Interviewer: The target is a putative peptidase from Algicola sagamiensis: MAKFGRASRERLYTCRSPLIVLFEEVIKVFDCSILCGSRNREEQDALFYMDPPRTRCKWPDSSHNVEEGKEGEEALSMAVDAAPYYAEMPHTRWDEDSLRRWYYFGGRVVEMARHLSIPIRWGGDWDMDTYVLDQKLMDLPHFELIP

The starting design is a 69-residue minibinder: QKEVSFKTVKEAMDYVEENFPDDYEAFKKAFPDELNDPEIDFSEPSDDSVVPDIALQMILAKNGIKVKQ

Backbone model:
């Protein structure tokens, strides 16, 4: 049974508890890595101002963003990025041949969330109509709580 | 586009250090905790090296290199 490594667990535990519960169940049945949890302003700006940008969102518009100095739930991310894990390099895969596994992974996460009664939105199906053919590769790792 | 493959994250790190040293210096500044962690072996498959690996893939892509599977 797969388990998160320390880095993935650290990232996951920067997220609100429903996301922690969800991905602790997902890892039991689907080997994956947590790529990102919370981002403060410095982290968000670094991604936004890269060439090319690594996020569409300027601080504080991302569901990953938490303000410095917040405590409790407000210090925890509303979103998590996760990816299928491959044992052979590259350990994440972003080519067109890998899209089937991305969508399979996204579907498994969404169904687990539904089973656990955790309302989420997934970047592979932003309008939640289960029609996924028009989604962007950049959005596939992204899962966020619906308030 | 030049294609390369790596068996390990360590191989990718060595390639970037040799071929794109300025980018490798930026990489080291971005991942000081991972690079200094004695529990992370970049020569072995590990969840703990996934985000460093993504960063290396980005450096390679920026420099015209495609990583083969």
């Amino acid at each position: 049974m797969a388990k998160f490594g320390r880095a993935s667990r650290e990232r996951l535990y920067t997220c609100r508890s429903p996301l922690i519960v969800l991905f602790e169940e997902v890892i039991k049945v689907f080997d994956c890595s947590i790529l990102c949890g919370s981002r403060n302003r410095e982290e968000q700006d670094a991604l936004f101002y890269m060439d090319p940008p690594r996020t569409r969102c300027k601080w504080p518009d991302s569901s990953h963003n938490v303000e410095e100095g917040k405590e409790g739930e407000e210090a925890l991310s509303m979103a998590v990025d996760a990816a299928p894990y491959y044992a052979e390099m590259p350990h994440t895969r972003w080519d067109e041949d890998s899209l089937r596994r991305w969508y399979y992974f996204g579907g498994r996460v969404v169904e687990m969330a539904r089973h656990l009664s955790i309302p989420i939105r997934w970047g592979g199906d932003w309008d939640m109509d289960t029609y996924v053919l028009d989604q962007k590769l950049m959005d596939l790792p992204h899962f966020e709580l619906i308030p | 586009q030049k294609e390369v493959s790596f068996k390990t994250v360590k191989e990718a790190m060595d390639y970037v250090e040799e071929n794109f040293p300025d980018d490798y210096e930026a990489f080291k500044k971005a991942f000081p905790d991972e690079l200094n962690d004695p529990e992370i072996d970049f020569s072995e498959p590990s969840d703990d090296s996934v985000v460093p690996d993504i960063a290396l893939q980005m450096i390679l892509a920026k420099n015209g290199i495609k990583v083969k599977q």

How does it sit?

Designer: All structures and binding effects here come from computed models, not measurements. The binder's fourth helix lays Val50 against target Ser33 and Tyr85, Val51 against Arg11 and Leu35, and Ile54 against Leu35 and Thr92. Its Asp53 hydrogen-bonds to the backbone of target His91 and, like binder Phe6 and Val9, touches target Met89. Just before that helix, binder Asp47 and Asp48 hydrogen-bond to the target's Gly5 to Ser8 stretch.

Interviewer: If the binder carries V9F+S43E, does predicted binding get stronger?

Designer: No, it weakens sharply. Binder Val9 rests on target Met89, while Ser43 has no steady partner. The candidate has no reliable pose, so neither replacement can be singled out.

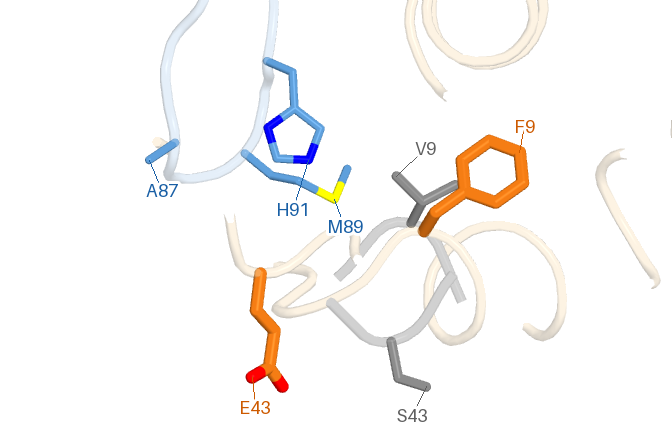
V9F+S43E overlaid on the earlier pose near target Ala87, Met89 and His91, with old side chains gray, new ones orange and target residues blue. Dashes in these pictures mark polar contacts in a single prediction; the description keeps to bonds found in a majority of the models.

Interviewer: Is D53K+V67I a gain-of-affinity change?

Designer: No, predicted affinity falls steeply, and the pose becomes uncertain. Binder Val67 only grazes target Pro90, but lysine at 53 cannot accept a backbone hydrogen bond as aspartate can, which may matter at target His91.

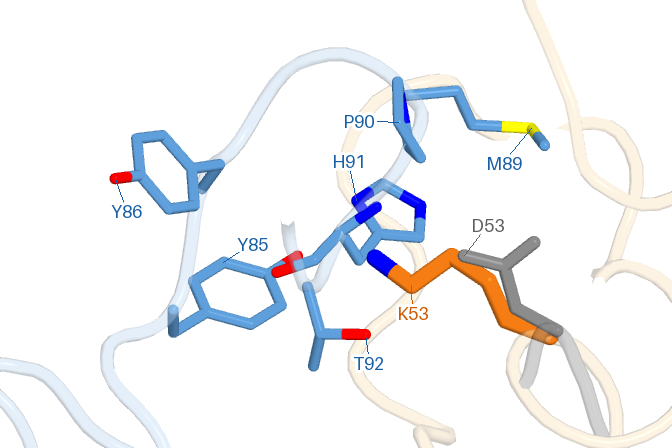
D53K overlaid on the earlier pose near target Met89, Pro90, His91 and Thr92.

Interviewer: With V50I+V51A, does the binder hold on any differently?

Designer: Yes, it is predicted to lose much of its hold, with no dependable placement. Enlarging one valine could crowd target Ser33 and Tyr85, while shrinking the other could leave a gap by target Leu35.

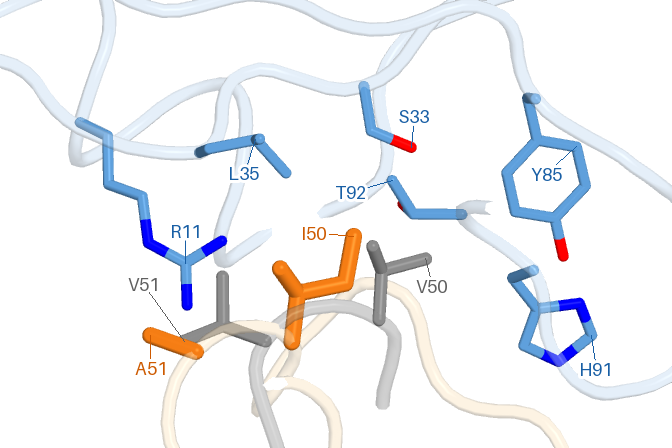
V50I+V51A near target Arg11, Ser33, Leu35 and Tyr85.

Interviewer: Is D48L+I54N likely to make it stickier?

Designer: No, far less sticky in the prediction, which finds no convincing pose. Leucine cannot reproduce an aspartate's hydrogen bonds to the backbone of target Arg6 and Ala7, and asparagine puts a polar group against target Leu35. Either could hurt.

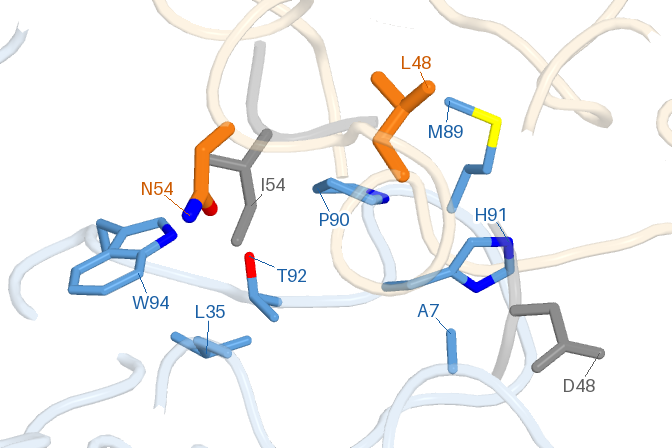
D48L+I54N overlaid on the earlier pose near target Ala7, Leu35 and Thr92.

Interviewer: Does D48M+D53R make a better or a worse binder?

Designer: A much worse one, as modelled, with no settled pose. Both aspartates hydrogen-bond to target backbone, and methionine and arginine are probably poor substitutes. The starting design remains the best so far.

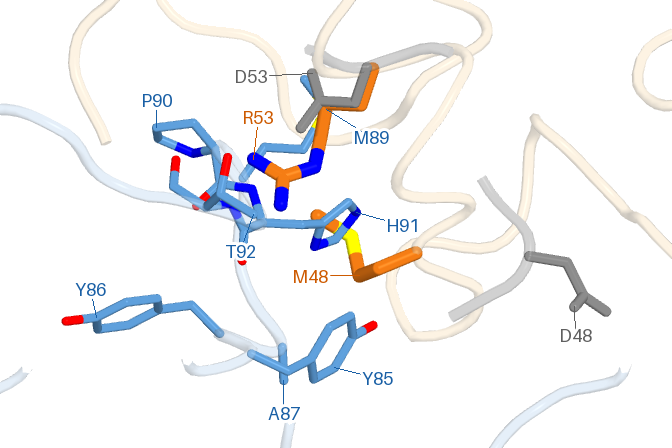
D48M+D53R overlaid on the earlier pose, with target Tyr85, Met89, His91 and Thr92.

Interviewer: Would P52L+D53E strengthen binding?

Designer: Yes, predicted binding gets much stronger, making this the best design so far. Binder Glu53 keeps the bond to target His91, adds bonds to Thr92's backbone and side chain, and lies against Met89, Pro90 and His91, though binder Gln69 lets go of target Pro90 and Asp95. The longer acid may reach this loop better. Position 52 has no steady contact either way, but removing proline could steady the helix, so the credit stays with the pair.

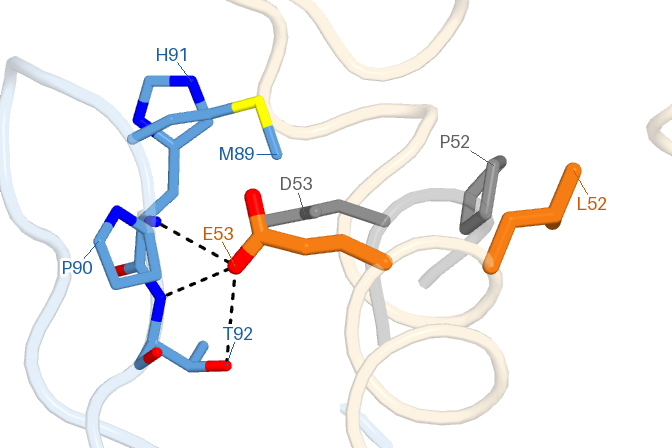
P52L+D53E with target Met89, Pro90, His91 and Thr92.

Interviewer: On that new base, does V50F+E53S raise affinity?

Designer: No, computed affinity drops heavily, and no trustworthy pose emerges. Serine is probably too short for the glutamate's bonds to target His91 and Thr92, and phenylalanine may not fit the valine's space by target Ser33.

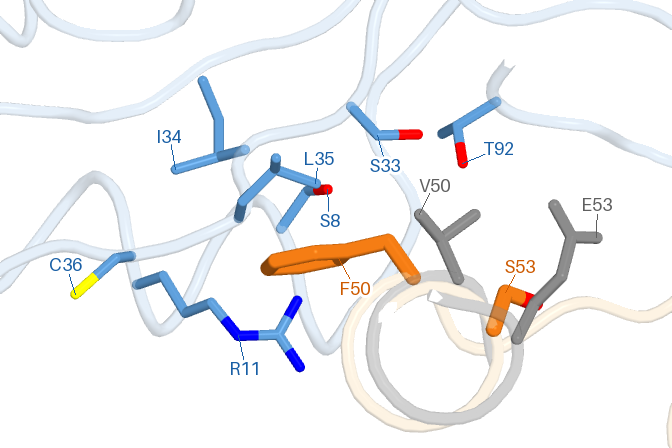
V50F+E53S overlaid on the earlier pose near target Ser33, Leu35 and Thr92.

Interviewer: Does swapping in V9F+S49Y change its hold?

Designer: Yes, it is predicted to hold on better, and becomes the best design so far, retaining P52L+D53E. Binder Ser49 has no steady partner, whereas Tyr49 both leans on target His91 and hydrogen-bonds to it. Phe9 touches target Met89 as valine does. Tyrosine offers the clearer explanation, though it isn't tested alone. Evidently Phe9 can be accommodated, despite the earlier result with S43E.

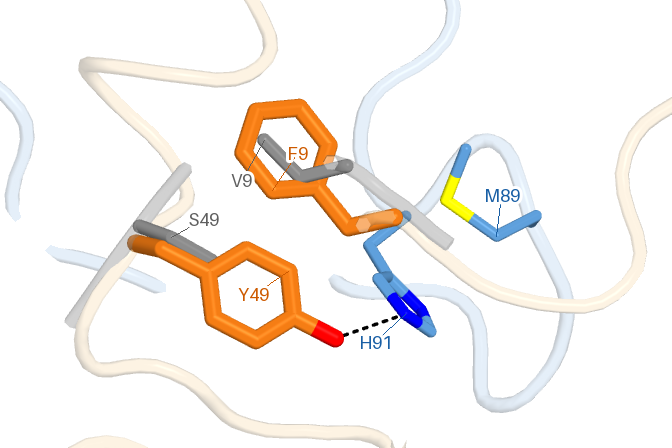
V9F+S49Y beside target Met89 and His91.

Interviewer: Would you expect D48L+V51E to be stickier?

Designer: No, the prediction is far less sticky, with the pose unresolved. Binder position 48 again gives up its hydrogen-bonding acid. Glu51 might seem a partner for target Arg11, but it would also put charge against the target's greasy Leu35.

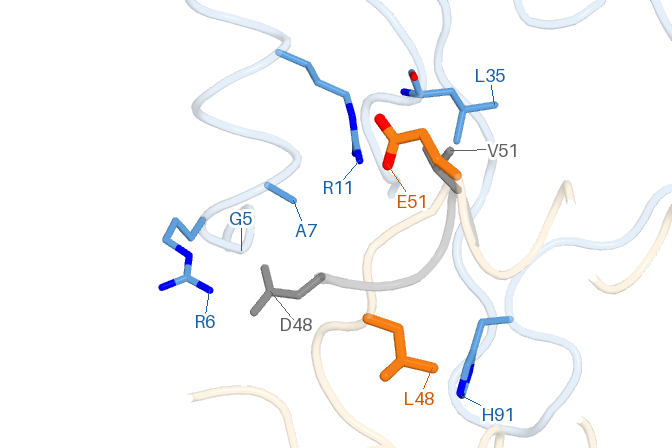
D48L+V51E overlaid on the earlier pose near target Arg6, Ala7, Arg11 and Leu35.

Interviewer: Is the binder better or worse with F9M+E39T?

Designer: Neither; its predicted binding stays comparable, so the pair isn't kept. Binder Met9 still meets target Met89, suggesting that a ring isn't essential there. Thr39 hydrogen-bonds to target Arg6, which Glu39 only brushes, yet brings no net gain.

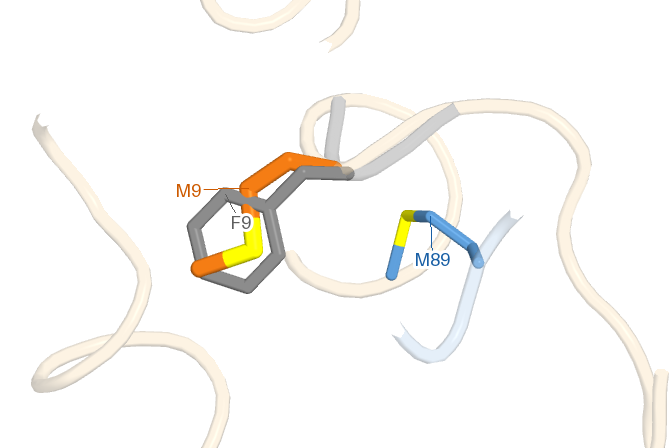
F9M beside target Met89.

Interviewer: If it carries Y49W+E53D, does binding strengthen?

Designer: No, it is predicted to weaken greatly. Binder Trp49 still lies against target His91 but lacks tyrosine's hydrogen bond. Asp53 keeps the bonds to target His91 and Thr92 while losing touch with Pro90, and binder Pro45 leaves His91. The fit around this loop seems sensitive to small differences.

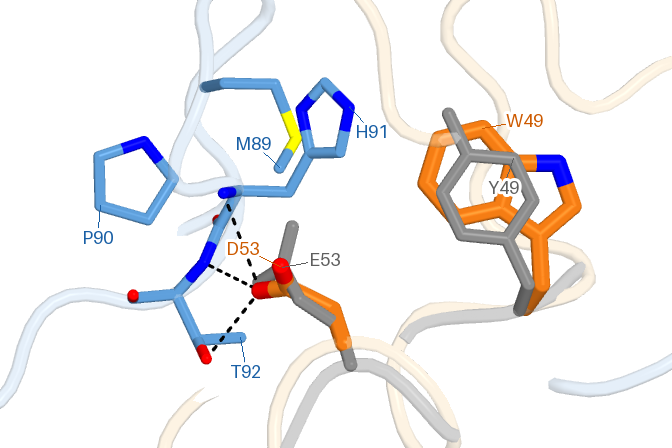
Y49W+E53D with target Pro90, His91 and Thr92.

Interviewer: Is T8S+I54E a gain in affinity?

Designer: No, it reduces predicted affinity, though less drastically. Binder position 8 only skims target Met89 either way. Binder Ile54 nestles against target Leu35 and Trp94; glutamate keeps Trp94 and forms a salt bridge with the target's Arg54, but gives up Leu35. The charge pair apparently doesn't repay the lost nonpolar contact.

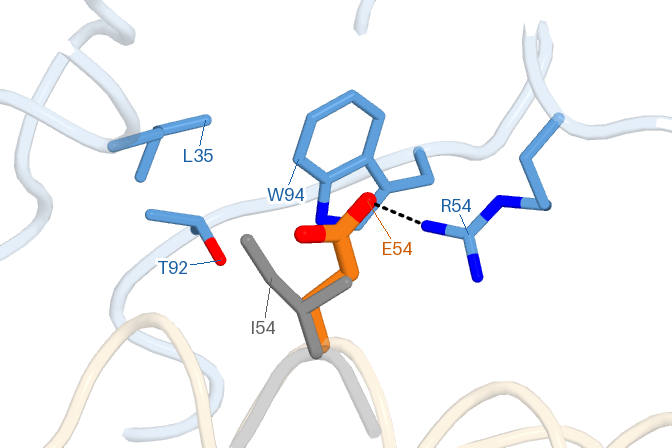
I54E among target Leu35, Arg54, Thr92 and Trp94.

Interviewer: Does the F6Y+V51K variant hold on differently?

Designer: Yes, its modelled hold is far weaker. Binder Tyr6 preserves the contact with target Met89, but Lys51 abandons target Arg11 and Leu35 and only grazes target Arg54. A positive charge near arginines, replacing a compact nonpolar group, is the likelier cause.

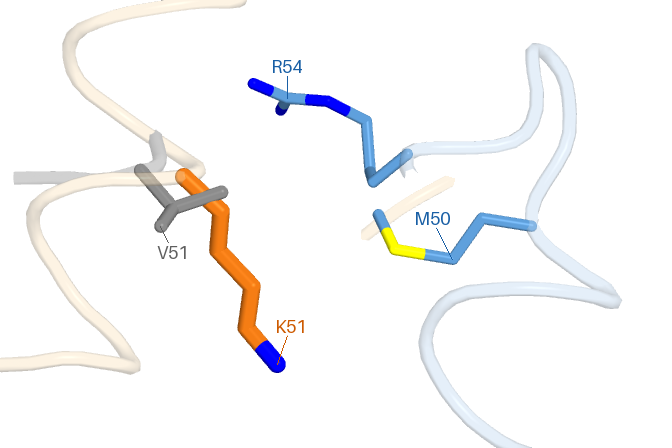
V51K near target Met50 and Arg54, with the old binder overlaid on the new pose.

Interviewer: Is F9L+E53H likely to be stickier?

Designer: No, it is expected to be much less sticky, and its placement is unreliable. Leucine keeps binder position 9 nonpolar, so I suspect the histidine, which lacks glutamate's charge and shape for bonding to target His91 and Thr92.

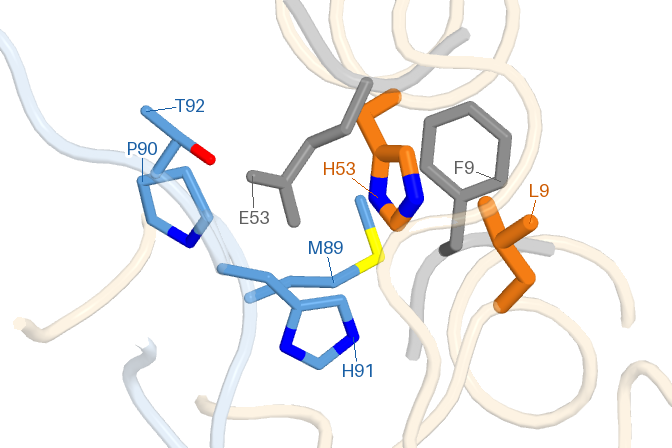
F9L+E53H with target Met89, Pro90, His91 and Thr92.

Interviewer: How would you assess E53A+Q57Y, better or worse?

Designer: Far worse, by prediction. Binder Ala53 makes no lasting contact. Tyr57 settles against target Met89 and Pro90 but forfeits Gln57's hydrogen bonds to target Thr92. Both positions thus stop bonding to that loop, and the added ring evidently can't compensate.

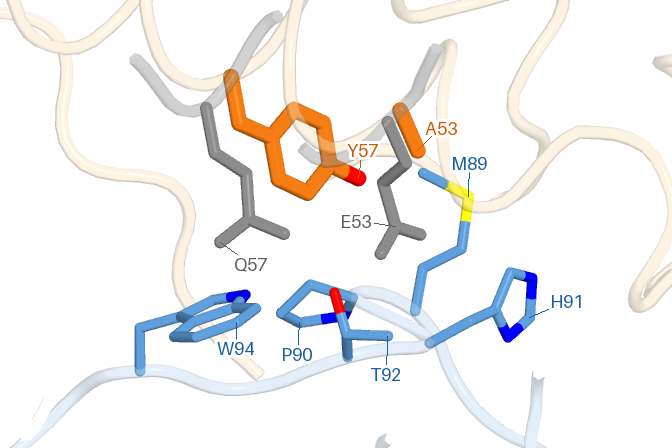
E53A+Q57Y near target Met89, Pro90, His91 and Thr92.

Interviewer: Would Y49S+E53D, restoring those starting residues, bind more strongly?

Designer: No, computed binding is much weaker. Binder Asp53 retains the bonds to target His91 and Thr92, but Ser49 scarcely reaches His91, and binder Pro45 loses it too. That supports a role for tyrosine, although the shorter acid may contribute.

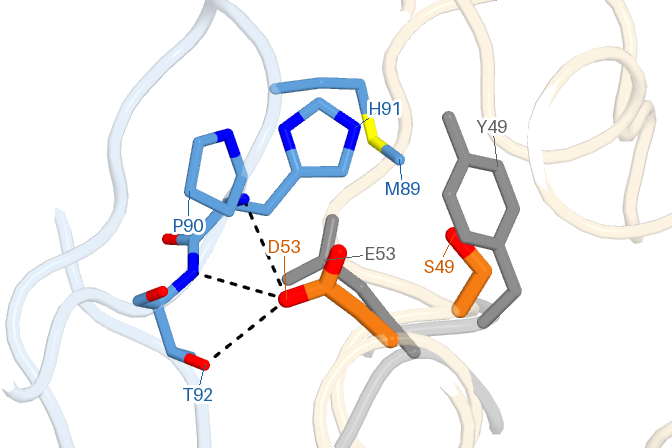
Y49S+E53D with target Pro90, His91 and Thr92.

Interviewer: Does A12R+P45N improve affinity?

Designer: No, predicted affinity falls a long way. Binder Arg12, like alanine, remains at the fringe of target Met89. Asn45 keeps proline's contact with target His91 and adds a hydrogen bond, but binder Val50 slips off target Ser33 and Thr92, and Glu53 loses its bond to Thr92's side chain. Perhaps proline holds the binder loop in shape; the contacts don't settle it.

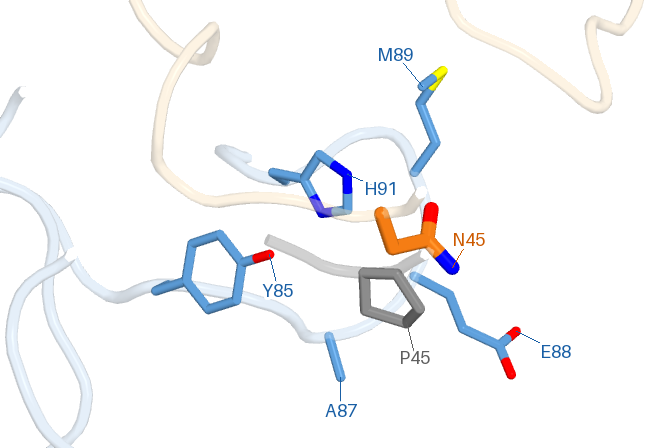
P45N near target Tyr85, Met89 and His91.

Interviewer: Which design comes out best overall?

Designer: The one carrying V9F+S49Y+P52L+D53E, with a confidently modelled interface and far better predicted binding than the start: QKEVSFKTFKEAMDYVEENFPDDYEAFKKAFPDELNDPEIDFSEPSDDYVVLEIALQMILAKNGIKVKQ

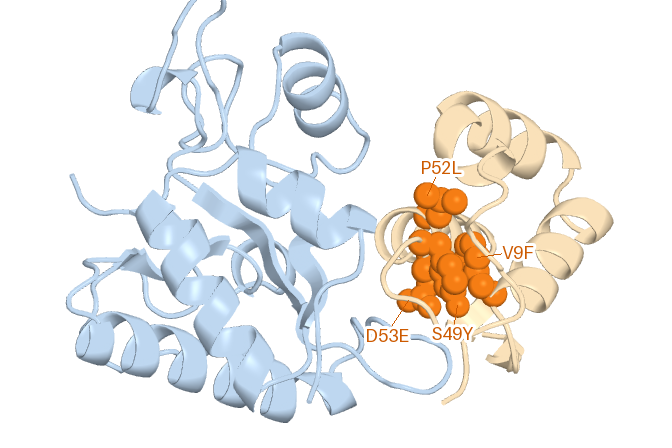
The final complex, with the target pale blue, the binder pale orange and side chains that differ from the start as orange spheres.

Interviewer: What does this target want from a binder?

Designer: The predictions favor a close fit around the target's Met89 to Thr92 loop. On the binder, that means glutamate at 53 and glutamine at 57 for hydrogen bonds, tyrosine at 49 and proline at 45 against target His91, and nonpolar side chains at 6 and 9 against target Met89. They also favor compact valines at 50 and 51 and isoleucine at 54 over the target's Ser33, Leu35 and Trp94, with aspartates at 47 and 48 bonding to its Gly5 to Ala7 backbone.

They disfavor charge at binder positions 51 and 54, resizing the valines, nonpolar replacements at 48, and basic or very small residues at 53. Every candidate pairs two replacements, so these preferences are inferences. A new hydrogen bond or salt bridge seems to be worth little when it disturbs the surrounding fit.